Nanobody designs against a bacterial ABM domain-containing protein

Target, the ABM domain-containing protein: MPVTLINVFSVPHTKEAEFVQWWQEVKEHITKQEGFISGKFHTSIKPDSKFNYINVALWENEEVYWKAYEKSVTPMKAKLGELGVEMTPALYHVAFEY

Starting nanobody, numbered sequentially along the chain: QVQLQESGGGLVQPGGSLRLSCAASGFTDITKKESWVRQAPGEGREWVSSIYPVDGTTYYADSVKGRFTIARDNVKNTLYLLMDSLKSDDTAVYYCAKIAIVVSSNELPVYWGQGTQVTVSS

Computed backbone of the complex, before any changes:
């Protein structure tokens, strides 16, 4: 059963350009992993939003997502620490559509 | 194509003023953020100031607060940096940068200008 990844980022306004580069590199790798379906990367309209970047993506199941995470994201997490970026990924089922 | 071009750099005495301009062409997308970044000889890039076009919110590095002003002319699509009370420590190449939203390209690109030299004589 497909799962929805929602990954929320709190990115310091002084480091947004470096963060965007980080995401482009991760995206190029993770979208080639088994089980990736689709994704939309969002940025906040207002500069003072608590989470100024949010990734929403569909994956075939929980196991393939965490496998892809370990291959594509885990090796690059140290850079986020250097930038002061906080990242909180979680998986969700669609409860209903309306 | 998206292009950014800085101008207005030059040689100035300590205490002097300069106005830098960054002209943008080819933009049809939403601009999230525009910034000035500088690089002194032998150093890494240092963020100077940013403006968010959605509401005009501005931020400044502590080293330039009260001396530099970032502004935007929406009609001319031009970013400015007004630099007052210049010090020798402000000597650097100044770059403008733009974070854009390009929905059709599935990218969140960062565009950079070529840079303009500012030299404050000691």
């Amino acid at each position: 059963m497909p799962v929805t990844l929602i990954n929320v980022f709190s990115v310091p306004h002084t480091k947004e350009a470096e963060f965007v580069q980080w995401w482009q590199e991760v995206k190029e790798h993770i979208t080639k992993q088994e089980g990736f379906i689709s994704g939309k990367f969002h940025t906040s309209i207002k500069p003072d939003s608590k989470f100024n970047y949010i990734n929403v993506a569909l994956w075939e199941n929980e196991e393939v997502y965490w496998k892809a995470y370990e291959k594509s994201v885990t090796p690059m997490k140290a850079k986020l620490g250097e930038l002061g970026v906080e990242m909180t990924p979680a998986l969700y089922h669609v409860a209903f559509e309306y | 194509q998206v292009q950014l071009q800085e101008s207005g750099g030059g040689l100035v005495q300590p205490g002097g003023s300069l106005r830098l301009s960054c002209a943008a062409s080819g933009f049809t997308d939403i601009t999230k953020k525009e910034s000035w970044v500088r690089q002194a000889p032998g150093e890494g890039r240092e963020w100077v100031s940013s403006i968010y076009p959605v509401d005009g919110t501005t931020y400044y590095a502590d080293s330039v607060k009260g001396r530099f002003t970032i502004a935007r002319d929406n009609v001319k699509n031009t970013l400015y940096l007004l630099m007052d009370s210049l010090k020798s420590d402000d000597t650097a190449v100044y770059y403008c940068a733009k974070i854009a939203i390009v929905v059709s390209s599935n990218e969140l690109p960062v565009y950079w200008g070529q840079g303009t030299q500012v030299t404050v004589s000691s």

Every structure and every effect on binding described here is a computed prediction, not a measurement.

1. Per the model, binding after Tyr59Trp in the binder's CDR2 moves sharply downward relative to the starting design. Tyr59 rests against target His13, whereas the tryptophan mutant cannot be placed reliably on the target. The larger ring may not fit beside His13, though there are no new contacts to confirm this. The starting sequence remains the working design.

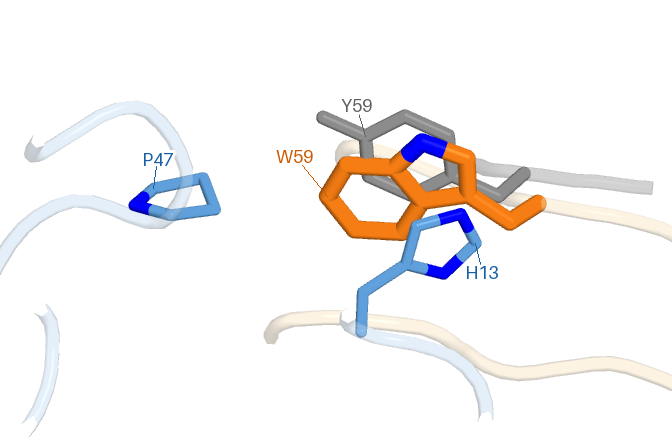
Tyr59Trp near target His13 and Pro47, with the old side chain in gray, the new one in orange and target residues in blue. Only one of the repeated predictions is pictured each time, with dashes for its possible hydrogen bonds; the text counts only contacts that most of the models share.

2. With the working design as the baseline, Asp55Glu in CDR2 lowers predicted affinity. Asp55 lies against Pro47 in a target loop. Glutamate keeps the charge and adds a methylene, so length is the likely problem, but the mutant's position on the target is too uncertain to show how. Asp55 stays.

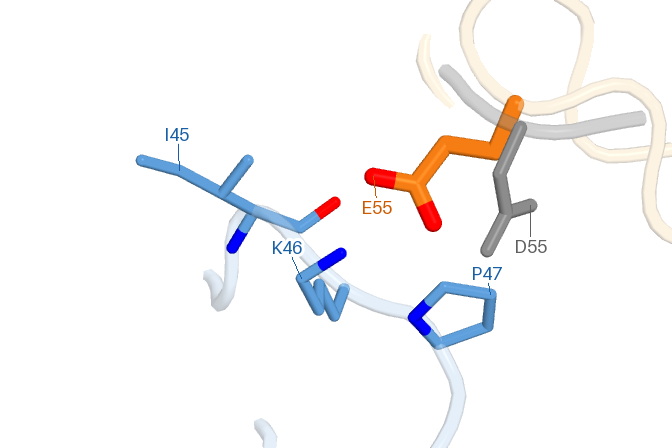
Asp55Glu with target Ile45, Lys46 and Pro47.

3. Leu108Met in CDR3, compared with the working design, is predicted to enhance affinity. Leucine contacts target Val20 and Tyr53. Methionine keeps both, reaches target Phe41 and Thr43, and hydrogen bonds through its backbone to target Gln24. Elsewhere, binder Lys33 settles against target Glu16, and binder Ile99 against target Ala17. A longer, flexible nonpolar chain probably fits better where the target's helix meets its strands. Met108 is carried forward.

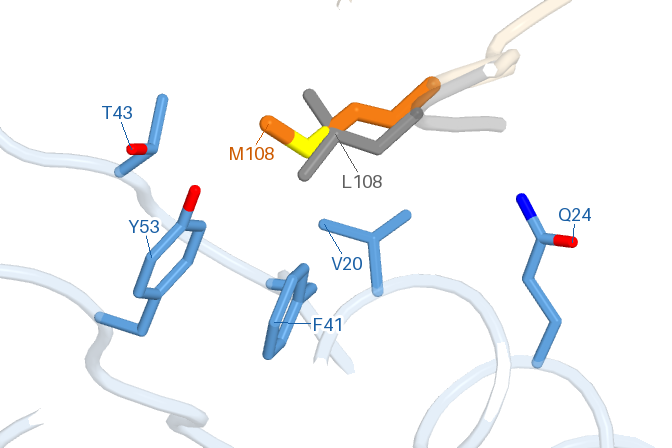
Leu108Met with target Val20, Gln24, Phe41, Thr43 and Tyr53.

4. With Tyr52Met in CDR2, modelled binding goes far down from that of the working design. Tyr52 hydrogen bonds to target Glu16 and lies against both that residue and target Pro47. The mutant has no dependable bound arrangement, plausibly because methionine supplies neither the hydroxyl nor the flat ring. Tyr52 stays.

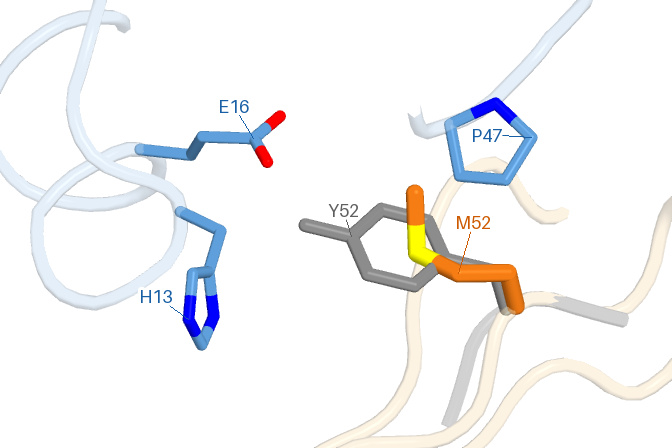
Tyr52Met with target His13, Glu16 and Pro47.

5. Due to Lys33Gln in CDR1, the predicted interaction is reinforced. Glutamine gives up lysine's salt bridge to target Glu16, but still touches that residue and still hydrogen bonds to the backbone of target His13. Binder Tyr52 gains contact with His13, and binder Val110 with target Gln21. A shorter, neutral donor may serve the backbone bond without the cost of partly burying a charge. Gln33 joins the working design.

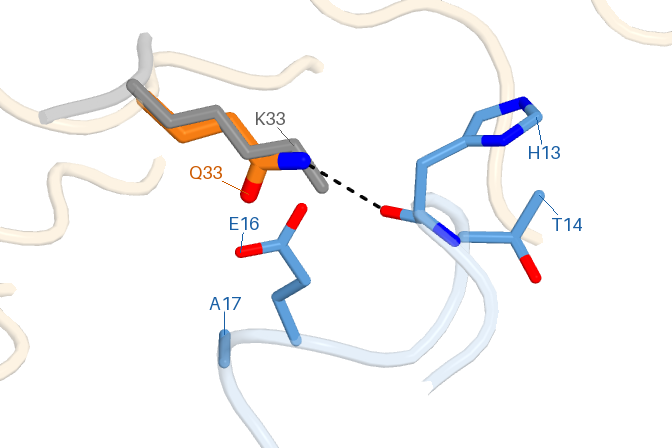
Lys33Gln with target His13, Thr14, Glu16 and Ala17.

6. The computed affinity conferred by Tyr52Leu trails that of the working design by a wide margin. Leucine still meets target Pro47, but loses tyrosine's contacts with target His13 and Glu16, including the hydrogen bond. Binder Thr57 also comes away from Pro47. As with methionine, nonpolar character alone seems insufficient here, and the mutant is dropped.

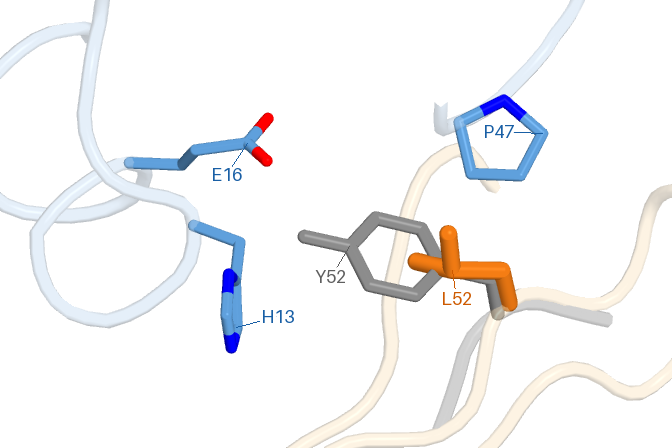
Tyr52Leu with target His13, Glu16 and Pro47.

7. Per the model, binding after Ile99Glu in CDR3 moves steeply downward relative to the working design. Isoleucine sits against Glu16 and Ala17 on the target helix, and its replacement puts a negative charge close to Glu16, where repulsion is likely. Binder Lys32 trades its hydrogen bonds to target Ser44 for a salt bridge with Glu16, and binder Tyr52 loses its packing against that glutamate. New contacts from binder Asn106 and Met108 do not compensate. Ile99 stays.

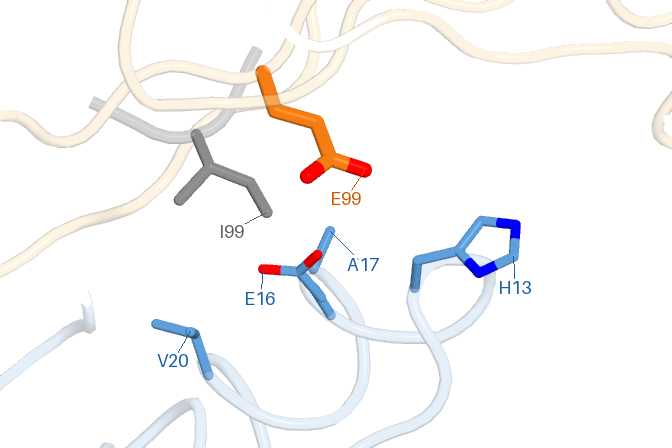
Ile99Glu with target His13, Glu16, Ala17 and Val20.

8. With the working design as the baseline, Tyr59Trp together with Ile101Asn in CDR3 greatly lowers expected affinity. Beforehand, Tyr59 leans on target His13 and Ile101 just grazes target Thr43; afterwards, the model finds no convincing placement for the binder. Tyr59Trp alone is damaging in mutant 1 and may account for this, leaving the effect of Ile101Asn unknown. Neither is kept.

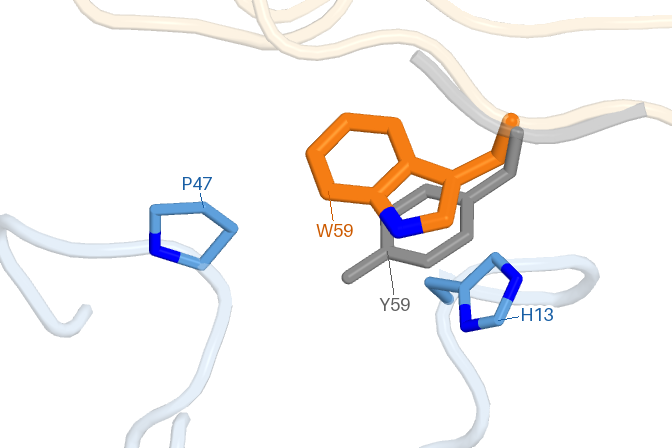
Tyr59Trp, with the mutant laid onto the earlier design's pose, beside target His13 and Pro47.

9. Tyr52Ile, compared with the working design, is predicted to reduce affinity severely. Like leucine, isoleucine retains target Pro47 and lets go of target His13 and Glu16. Binder Lys32 shifts from target Ser44 to a salt bridge with Glu16, and binder Val110 leaves target Gln21. The methionine, leucine and isoleucine mutants together suggest a need for tyrosine's ring, its hydroxyl or both. Tyr52 is retained.

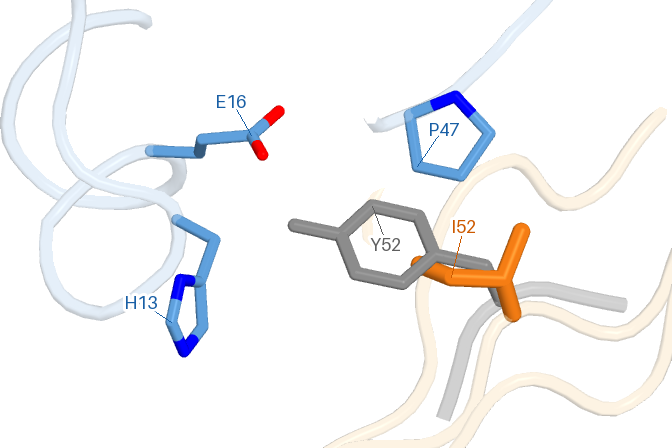
Tyr52Ile with target His13, Glu16 and Pro47.

10. With Thr57Ser in CDR2 and Pro109His in CDR3, modelled binding goes up. Serine only brushes target Pro47, where threonine sits more closely, and position 109 has no lasting target contact before or after. The gains appear elsewhere: binder Lys32 forms a salt bridge with target Glu16, and binder Glu107 with target Lys27. Meanwhile, Lys32 loses its bond to the side chain of target Ser44, and binder Val110 its contact with target Gln21. Removing proline may let CDR3 rearrange, but neither replacement can be credited separately. Both enter the working design.

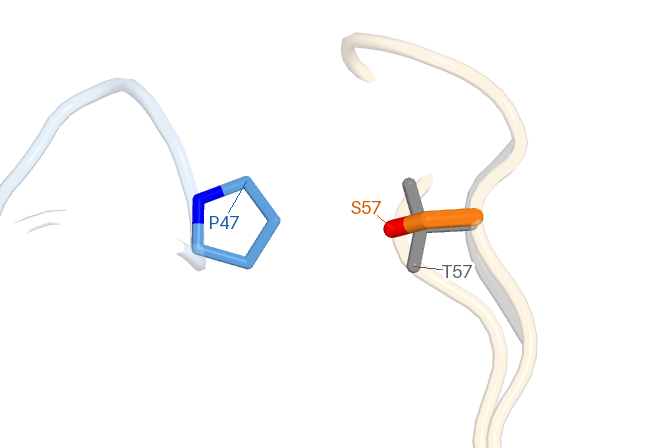
Thr57Ser with target Pro47.

11. Due to Gln33Arg, the predicted interaction is undermined. Arginine keeps the hydrogen bond to the backbone of target His13 and adds a salt bridge with target Glu16, while binder Lys32 gains packing against target Thr43. These contacts do not explain the loss. Still, both lysine and arginine pair with Glu16 and fare worse than glutamine, which suggests that a long, charged chain costs more here than it returns. Gln33 stays.

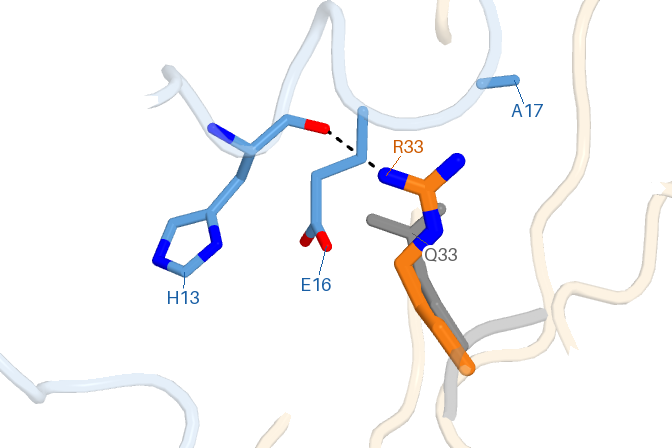
Gln33Arg with target His13, Glu16 and Ala17.

12. The computed affinity conferred by Ser57Ala with Val110Met in CDR3 falls far behind that of the working design. Alanine, like serine, makes only glancing contact with target Pro47. Valine covers Ala17 and Val20 on the target helix, whereas methionine keeps only Ala17. A compact, branched chain may suit that surface better, although the loss of the serine hydroxyl could also matter. Both replacements are discarded.

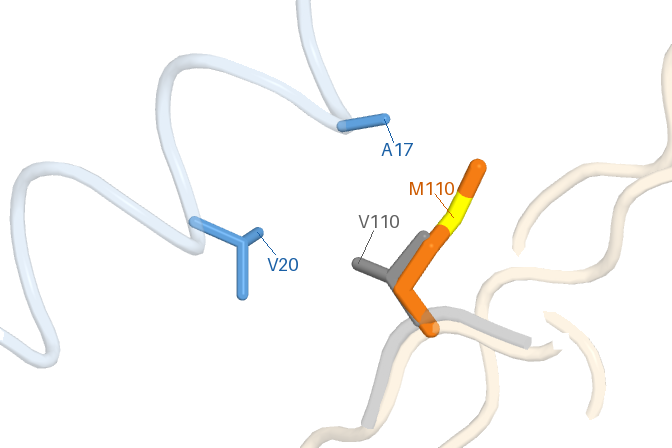
Val110Met with target Ala17 and Val20.

13. Per the model, binding after Lys32Tyr in CDR1 and Ile99Trp moves far below that of the working design. Tyr32 hydrogen bonds to target Glu16 and touches target Thr43, but lacks lysine's salt bridge and its bonds to Thr43 and the backbone of target Ser44. Trp99 keeps target Ala17 and loses Glu16. Binder Gln33 also loses its bond to target His13, and binder Tyr52 its packing against His13 and Glu16. The bulky rings may crowd their neighbors, though their shares cannot be separated. Neither is kept.

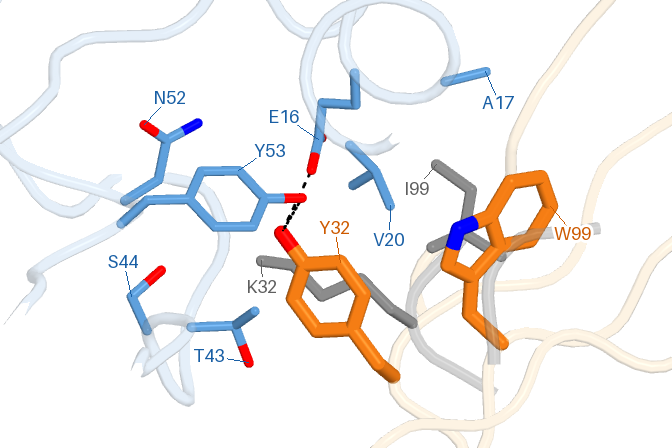
Lys32Tyr and Ile99Trp with target residues including Glu16, Ala17, Thr43 and Ser44.

14. Against the working design, Ile99Val keeps predicted affinity roughly at baseline. Valine holds target Ala17 but no longer reaches target Glu16, and binder Tyr52 loses a hydrogen bond to target His13. In exchange, binder Gln33, Trp47 and Val110 gain contact with target Glu16, His13 and Gln21, respectively. The interface seems able to adjust around a slightly smaller nonpolar residue. With no clear gain, Ile99 stays.

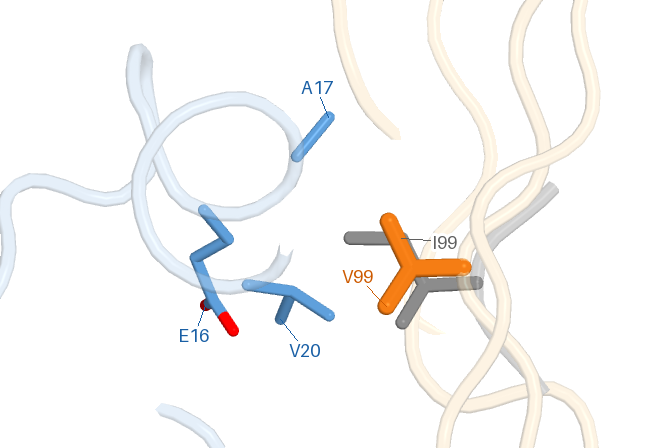
Ile99Val with target Glu16, Ala17 and Val20.

15. Lys32Gln, compared with the working design, is predicted to reduce affinity greatly. Glutamine preserves the bond to the backbone of target Ser44 and rests against target Thr43, but the hydrogen bond to Thr43 and the salt bridge with target Glu16 disappear. Lysine's charge and reach probably matter here, in contrast to neighboring position 33, where the same replacement helps. Lys32 is retained.

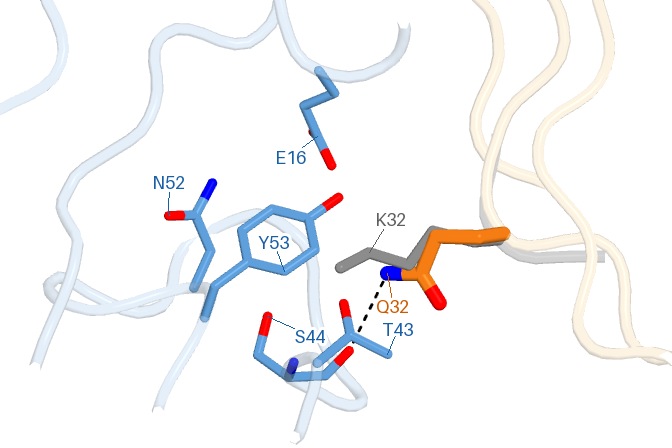
Lys32Gln with target Glu16, Thr43, Ser44, Asn52 and Tyr53.

16. With Lys32Tyr and Ile101Ser, modelled binding goes down sharply from that of the working design. Tyr32 merely lies against target Thr43, without lysine's polar links to target Glu16, Thr43 and Ser44. Ser101 loses isoleucine's faint touch on Thr43, while binder Val110 regains target Gln21. Given mutant 15, losing lysine is a likely cause, but Ile101Ser is not tested alone. Neither is adopted.

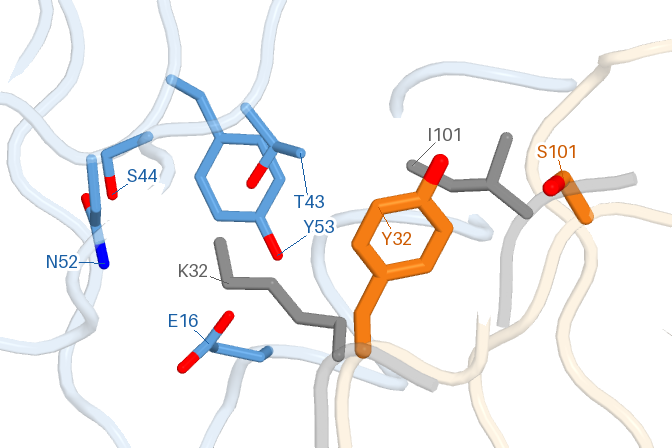
Lys32Tyr and Ile101Ser with target Glu16, Thr43, Ser44, Asn52 and Tyr53.

The best design overall is mutant 10, which carries Lys33Gln, Thr57Ser, Leu108Met and Pro109His. Its interface is modelled with confidence, and it is predicted to bind far better than the starting nanobody.

Final sequence: QVQLQESGGGLVQPGGSLRLSCAASGFTDITKQESWVRQAPGEGREWVSSIYPVDGSTYYADSVKGRFTIARDNVKNTLYLLMDSLKSDDTAVYYCAKIAIVVSSNEMHVYWGQGTQVTVSS

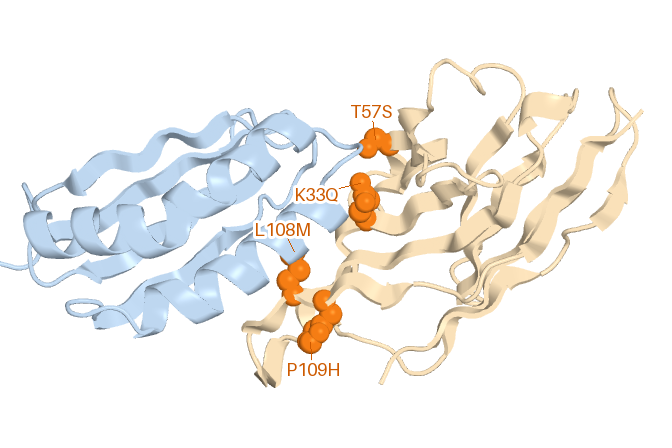
The whole final complex, with the target in pale blue, the binder in pale orange and the side chains that differ from the start as orange spheres.

The predictions favor a binder that surrounds target Glu16 with specific partners. Binder position 32 does best with lysine, which links Glu16 to target Thr43 and Ser44. Position 52 calls for tyrosine, which spans target His13, Glu16 and Pro47. At position 33, neutral glutamine bonded to the His13 backbone is preferred to lysine or arginine, so an added salt bridge is not automatically a gain.

Along the target helix, the predictions favor nonpolar side chains of suitable shape: isoleucine or valine at binder position 99 against target Ala17, and methionine at 108 across target Val20, Thr43 and Tyr53. Valine at 110 and the combination of Ser57 and His109, which comes with a salt bridge from binder Glu107 to target Lys27, are supported only by paired replacements. Binder Tyr59 and Asp55, beside target His13 and Pro47, do better than the larger residues tried there. The changes to avoid, by these predictions, are an aliphatic residue at 52, loss of lysine at 32, a positive charge at 33, a negative charge at 99, and bulky rings at 32 and 99 together.